The target is an eCIS core domain-containing protein from Pseudomonadota: MLQQGRPLSLAESQLYQPYFQFSTLQKVRIIEGHTPFWLSKSMCAVVLGHRIYFREHAYQFGTPQGVELLAHELTHVEQYLSGMTIFKYLWAARKGYRQNPYEVEAYAKGAAVRAQIGLA

The starting design is a 79-residue minibinder: NYEKEQEKMTDEEFIKGFKKVSPFMAELQKLEKELDIYEDQGDKEAANKVIKLAEKLSKENADDMYDFQDKIIRASNNQ

Here is the predicted structure of the unmutated complex.
Amino acid sequence: MLQQGRPLSLAESQLYQPYFQFSTLQKVRIIEGHTPFWLSKSMCAVVLGHRIYFREHAYQFGTPQGVELLAHELTHVEQYLSGMTIFKYLWAARKGYRQNPYEVEAYAKGAAVRAQIGLA
Amino acid sequence: NYEKEQEKMTDEEFIKGFKKVSPFMAELQKLEKELDIYEDQGDKEAANKVIKLAEKLSKENADDMYDFQDKIIRASNNQ
Repeated sequence: MLQQGRPLSLAESQLYQPYFQFSTLQKVRIIEGHTPFWLSKSMCAVVLGHRIYFREHAYQFGTPQGVELLAHELTHVEQYLSGMTIFKYLWAARKGYRQNPYEVEAYAKGAAVRAQIGLA
Repeated sequence: NYEKEQEKMTDEEFIKGFKKVSPFMAELQKLEKELDIYEDQGDKEAANKVIKLAEKLSKENADDMYDFQDKIIRASNNQ
């Protein structure tokens, strides 16, 4: 279920500019309220290439949780732009979702960006 | 009983699921790249055709993909 999505707002782009490559922030598209039919109910988002799909109300700009969530998903966009494929991602998940090195990296980046921005 | 608390996915189970979803994911990735091209060109008709094809493929493969994803998530929640 592909969608066109919106680019980052100016406020979003400025907030994340120190933490991600310019190409990541320029290419990313955000779709809210539409996720693929096959997305597990336990997941609030999925990244396909440079498109981030959020379930309705999952992402809230300006909150600590929203900063962490978008930073997590932007990490996946940057991973795709750096050569990750869905096949590499799924293969890396063979030991489980949380053991996937791509998810380990995204969780760590999300937490680090949230801490550095300091929304408390 | 102890056996019911261990929900680890074997390599054989993973490979079976991975092989089942791989053709779908390959085609979806191809359609994603085509969508990018048509959106950059401003060709709304072609972009809409790609979106509808991706939706059809997703519906046809939803159960297999959901099952595979669910197993991966369950494997990580081993407590």

Two binder helices cover the site. They meet a hydrophobic stretch formed by the target's F37, W38, I86, F87, L90 and W91, flanked by target L2, H50 and R51 on one side and target G96, Y97 and R98 on the other. All structures and effects on binding described here are computed estimates, and none has been checked by experiment. Each variant is made from the running best, which is initially the starting design.

How does the variant with I51L and A75Q compare with the running best? It probably matches it, so neither mutation is kept. Binder I51 only grazes target L2, whereas leucine rests against L2 and Q3. Glutamine at 75 firms up alanine's faint contact with target K95 and G96 and hydrogen-bonds to the R94 backbone. Binder F14 loses target L90, and the added contacts bring no net predicted gain.

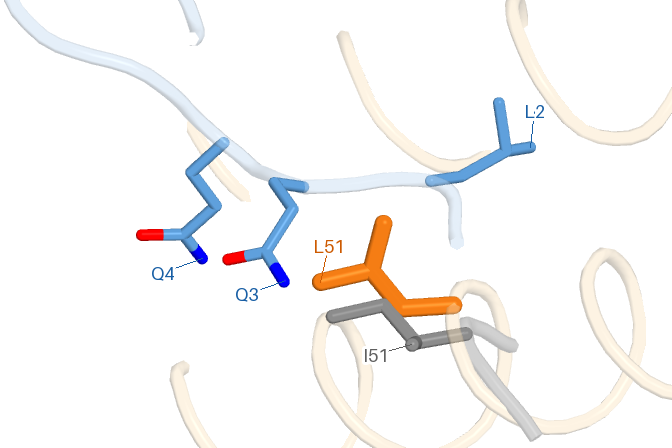
I51L is shown with target L2, Q3 and Q4, with the old side chain gray, the new one orange and target residues blue. These views use one predicted model apiece and draw its polar contacts as dashes; the text follows the consensus of the predictions, so the two can differ.

Is F14W tolerated without loss of affinity? No, predicted affinity falls, and phenylalanine stays. Tryptophan keeps the contacts with target L90, W91 and R94, adding F87 and a hydrogen bond to the L90 backbone. However, binder A26 loses target F87 and binder Y66 loses target L39, so the larger ring may disturb the fit elsewhere.

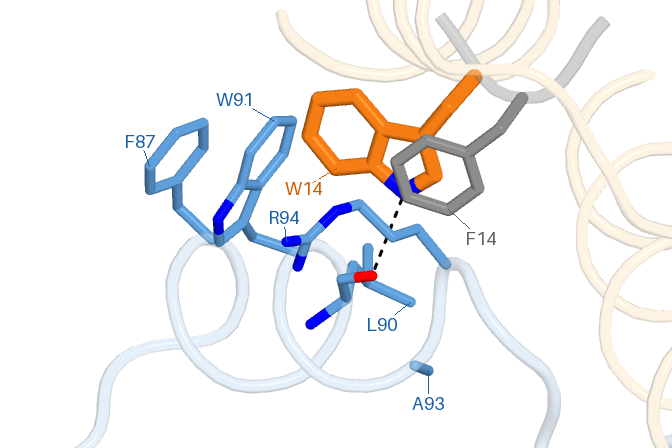
F14W is shown with target F87, L90, W91, A93 and R94.

What do D36S and S58V do to affinity? They lower it sharply in the prediction and are discarded. Binder D36 forms a hydrogen bond with target H50 and a salt bridge with target R51, both of which serine hardly reaches. Valine at 58 settles against target M1, where serine only brushed M1, F37 and W38. Losing the charge pair is a plausible cause, though neither mutation is tested alone.

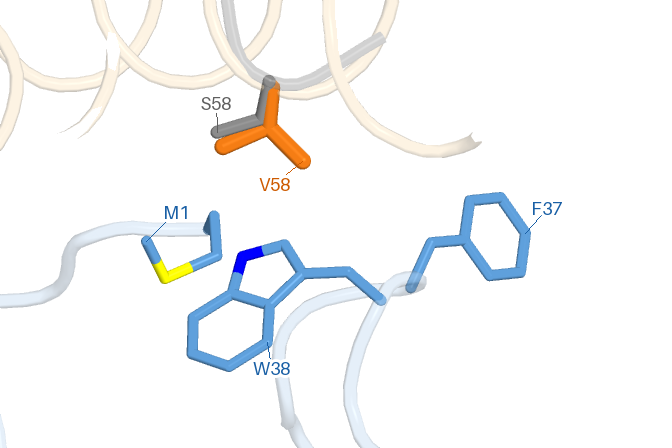
S58V is shown with target M1, F37 and W38.

Should the combination of E32K and S76E be avoided? Yes, predicted binding drops steeply, and the running best stands. Binder E32 originally touches target L2, bonds to the G49 backbone and pairs with target R51, while binder S76 lies against target G96, Y97 and R98. The variant cannot be placed reliably on the target. Lysine may repel target R51 and glutamate may crowd its neighbors, but these effects cannot be separated.

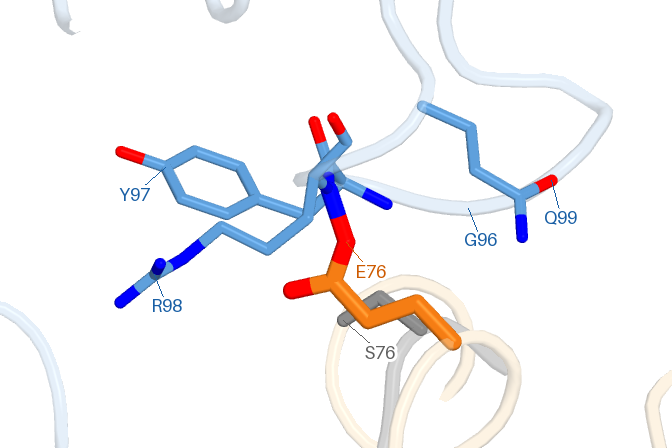
S76E is shown with target G96, Y97, R98 and Q99.

Is the effect of L28M with K59Y positive, negative or null? It is predicted to be null, and neither is retained. Position 28 trades target L2 for M1, and tyrosine at 59 lies against target F37 as lysine did. Binder Y66 loses target L39, but overall these look like exchanges of comparable contacts.

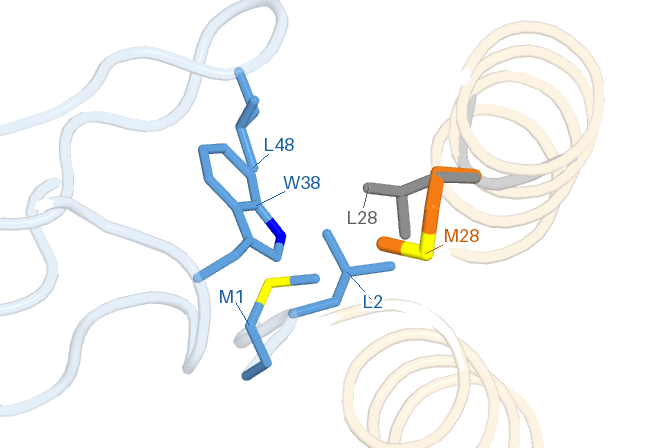
L28M is shown with target M1, L2, W38 and L48.

Is the binder improved by F14V? Apparently not, since predicted binding holds level, and F14 remains. Valine keeps target R94 but gives up L90 and W91. Among other adjustments, binder M25 picks up target W38 and L90, and binder S58 hydrogen-bonds to W38, which may compensate for the missing ring.

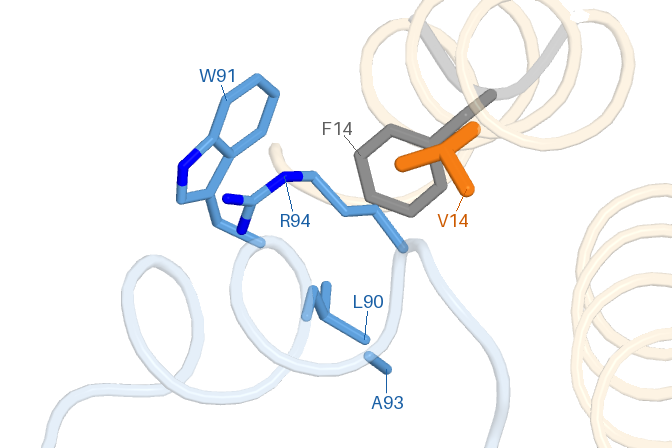
F14V is shown with target L90, W91, A93 and R94.

How does M65F fare against the running best? It probably performs about equally and is not adopted. Phenylalanine preserves methionine's contact with target W38 and also reaches L90. Binder F14 loses L90 at the same time, so the packing may simply be redistributed.

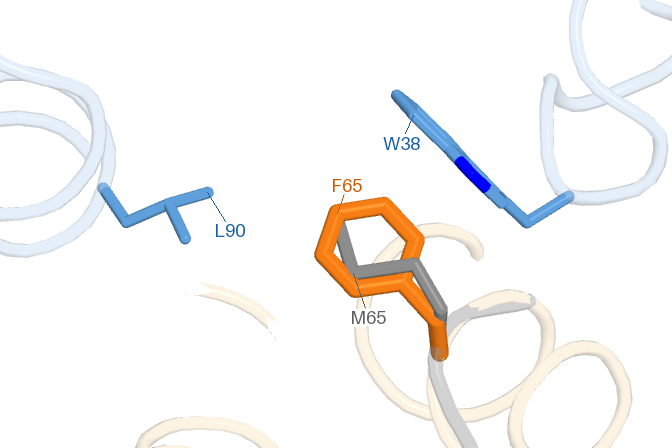
M65F is shown with target W38 and L90.

Are F24V and A26L tolerated together? Yes, with predicted affinity about unchanged, although they are not carried forward. Binder F24 touches target W38 and binder A26 touches target F87, but neither replacement holds a steady contact. Binder M25 gains target W38 and L90, perhaps covering part of the loss.

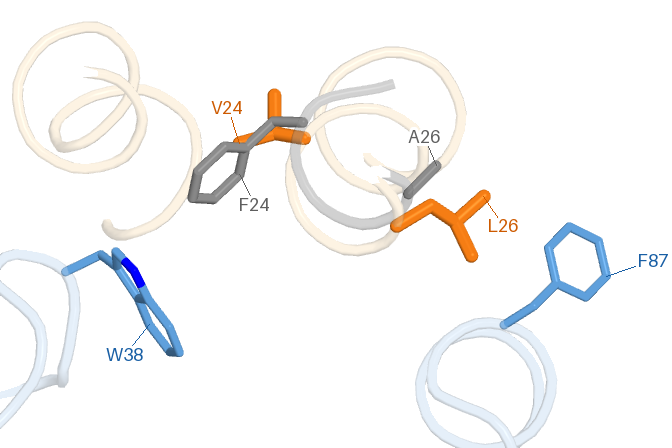
F24V and A26L are shown with target W38 and F87.

What does E55M do to affinity? It leaves the computed affinity much the same, so the running best is unchanged. Glutamate lies against target F37, whereas methionine turns to target M1. A salt bridge also appears between binder D11 and target K95, without evident benefit.

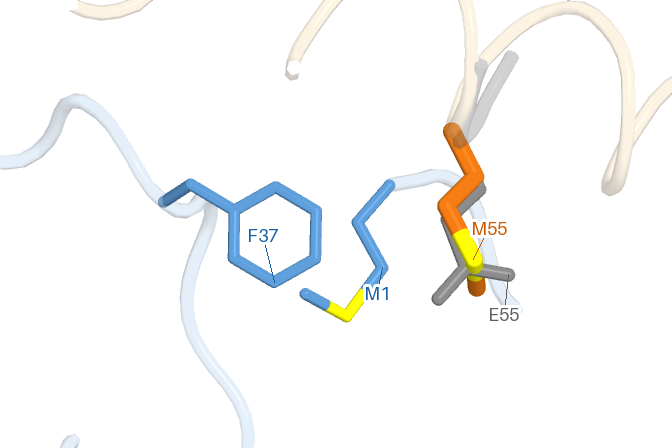
E55M is shown with target M1 and F37.

Should L35A be avoided? Yes, binding is expected to drop, and leucine stays. Binder L35 nestles against target L2 and R51, while alanine makes no lasting contact. Binder E32 also loses its bond to the target G49 backbone. New contacts elsewhere seem unable to replace the leucine's hydrophobic packing.

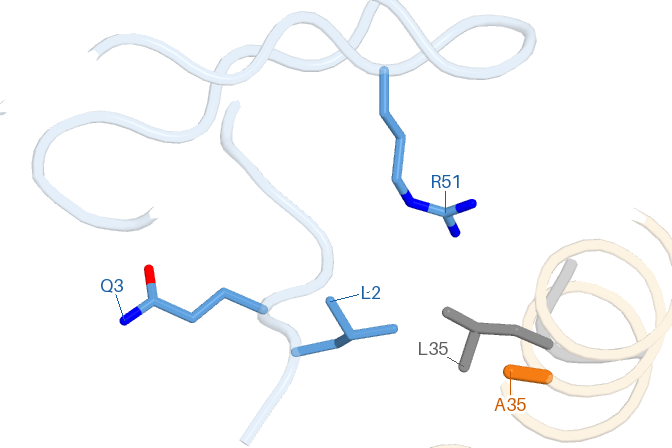
L35A is shown with target L2, Q3 and R51.

Is the effect of S76F positive, negative or null? It is strongly negative in the prediction, and the mutation is dropped. Serine fits against target G96, Y97 and R98, but phenylalanine meets A93 and Y97, and the binder shifts position. Binder F24 and A26 come away from target W38 and F87, respectively. The ring is probably too bulky for the space serine occupies.

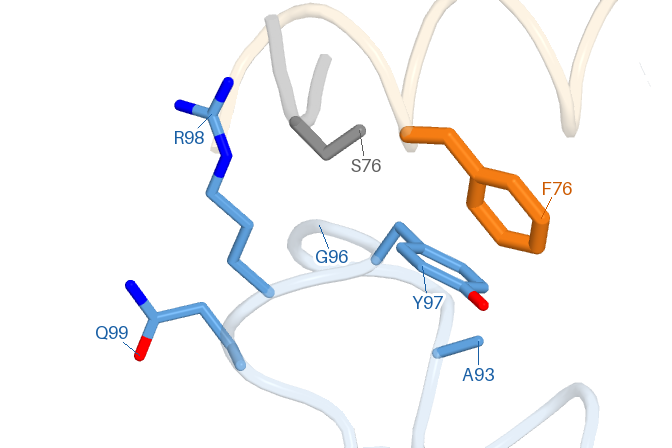
S76F is shown with target A93, G96, Y97, R98 and Q99.

Is the binder improved by I51R? It appears so: predicted binding strengthens, and this variant becomes the running best. Where isoleucine only skimmed target L2, the binder's new arginine lies along it and hydrogen-bonds to its backbone. Binder Q29 also gains target T85, while binder E32 loses its bond to target G49. The earlier variant with leucine here added packing without benefit, suggesting that arginine's reach and hydrogen bond matter.

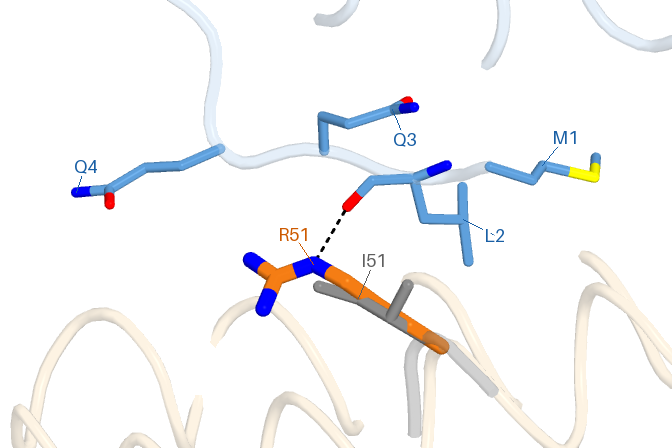
I51R is shown with target M1, L2, Q3 and Q4.

How does N77R compare with the running best? It probably ties and is set aside. Neither asparagine nor arginine engages the target steadily here. Elsewhere, binder E55 gains a hydrogen bond to the target M1 backbone, while binder Q69 loses its bond to the target W38 backbone.

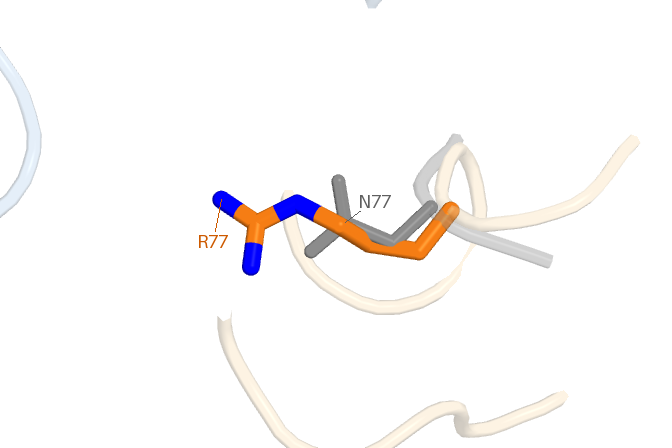
N77R is shown with no target residue near enough to draw.

Are I73K and S76N tolerated without loss of affinity? No, modeled affinity declines, and both are rejected. Lysine at 73 exchanges isoleucine's packing against target M43 and Y97 for a hydrogen bond to S42. Asparagine at 76 keeps target G96 and R98 and bonds to the R98 backbone, but also loses Y97. The polar bonds may be poor substitutes for that packing, though neither mutation can be blamed alone.

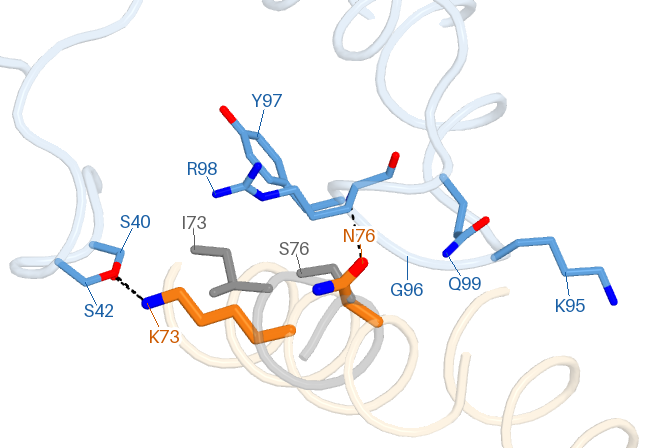
I73K and S76N are shown with target S40, S42 and K95 through Q99.

What does Q29H do to affinity? It makes little predicted difference, so glutamine stays. Binder Q29 leans on target T85, while histidine finds no stable partner, which suggests that the T85 contact contributes little.

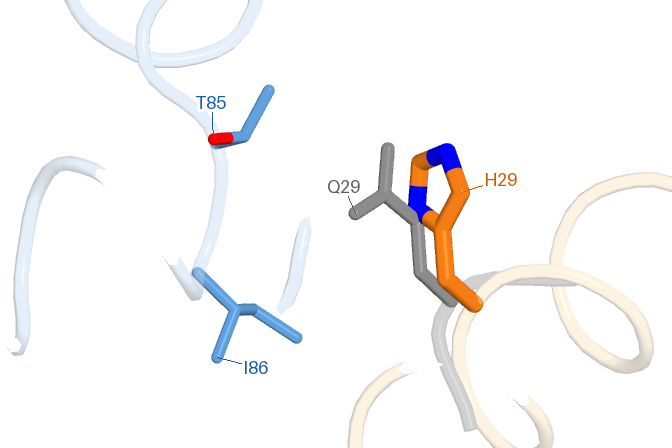
Q29H is shown with target T85 and I86.

Should L28I be avoided? Not necessarily, as it is predicted to be neutral, but it is not kept. In the running best, binder L28 touches target M1, and the similarly sized isoleucine does likewise. Binder Q29 loses target T85, again at no apparent cost.

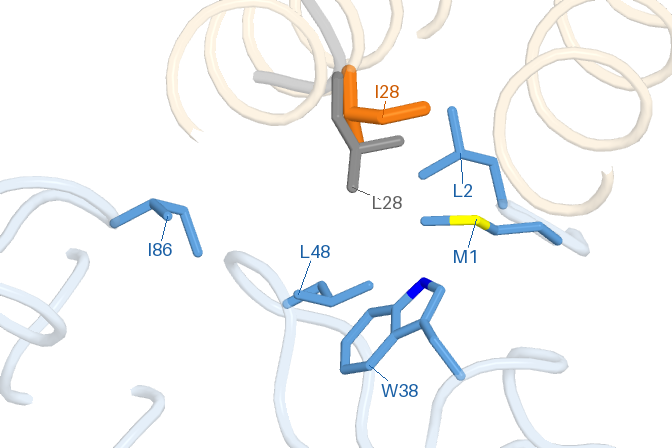
L28I is shown with target M1, L2, W38, L48 and I86.

Is the effect of E55Y with Y66R positive, negative or null? It is predicted to be positive, and both join I51R in the running best. Tyrosine at 55 keeps glutamate's contact with target F37, now offering an aromatic surface. Arginine at 66 replaces packing against target W38, L39 and S40 with a hydrogen bond to the F37 backbone, and binder A62 gains target W38. Either mutation, or both, could account for the gain.

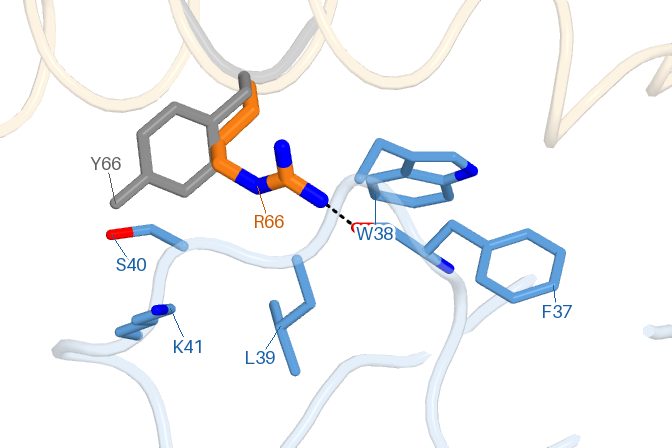
Y66R is shown with target F37, W38, L39, S40 and K41.

Is the binder improved by M25V? It appears so from the computed binding, and V25 enters the running best. Methionine touches target I86 and L90, whereas valine touches I86 and F87, and binder Q29 now reaches F87 too. The compact, branched side chain may let the first helix sit more snugly against that ring.

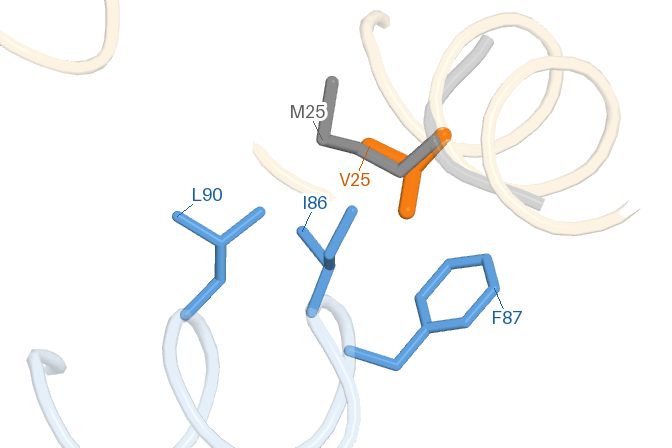
M25V is shown with target I86, F87 and L90.

How does M9L measure up to the running best? It probably matches it, and methionine is retained. This binder loop position has no consistent target contact, and leucine only brushes target R94, seemingly too lightly to matter.

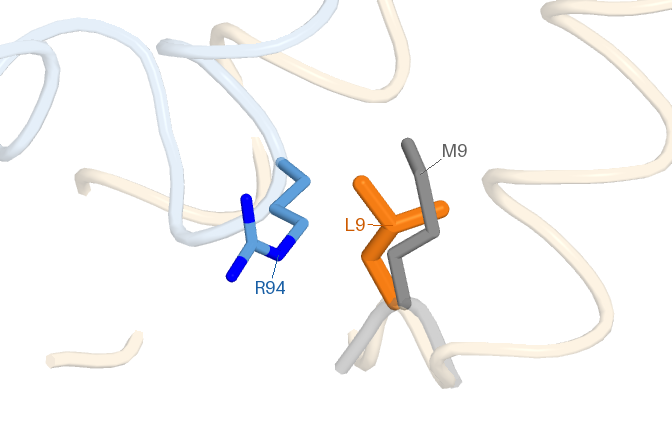
M9L is shown with target R94.

The best design overall carries M25V, I51R, E55Y and Y66R and is predicted to bind far better than the start: NYEKEQEKMTDEEFIKGFKKVSPFVAELQKLEKELDIYEDQGDKEAANKVRKLAYKLSKENADDMRDFQDKIIRASNNQ

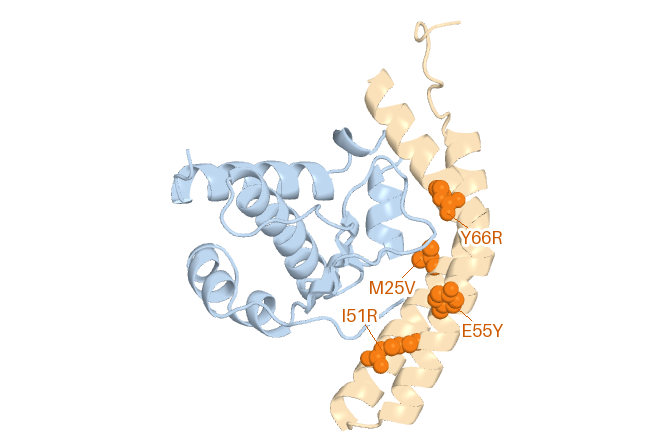
The final complex is shown with the target pale blue, the binder pale orange and the side chains that differ from the start as orange spheres.

The predictions favor a binder that covers the target's hydrophobic stretch with well-fitting nonpolar side chains. Binder F14, F18, V25, M65 and F68 meet the target helix from I86 to W91, with valine preferred to methionine at 25. Extra bulk is not rewarded here, since phenylalanine at 65 is neutral and tryptophan at 14 is unfavorable. Around target F37 and W38, the favored pairing is an aromatic residue at binder position 55 with an arginine at 66 that reaches the target backbone.

On one flank, the models favor keeping acidic binder E32, D36 and E39 around target R51, with binder L35 against target L2 and the binder's own R51 bonded to the L2 backbone. On the other, they favor hydrophobic binder I72 and I73 against target Y97, and a small serine at 76. They argue against trimming L35 to alanine or putting a bulky residue at 76 and, on the less direct evidence of paired mutations, against removing the acids at 32 and 36 or placing a charge at 73.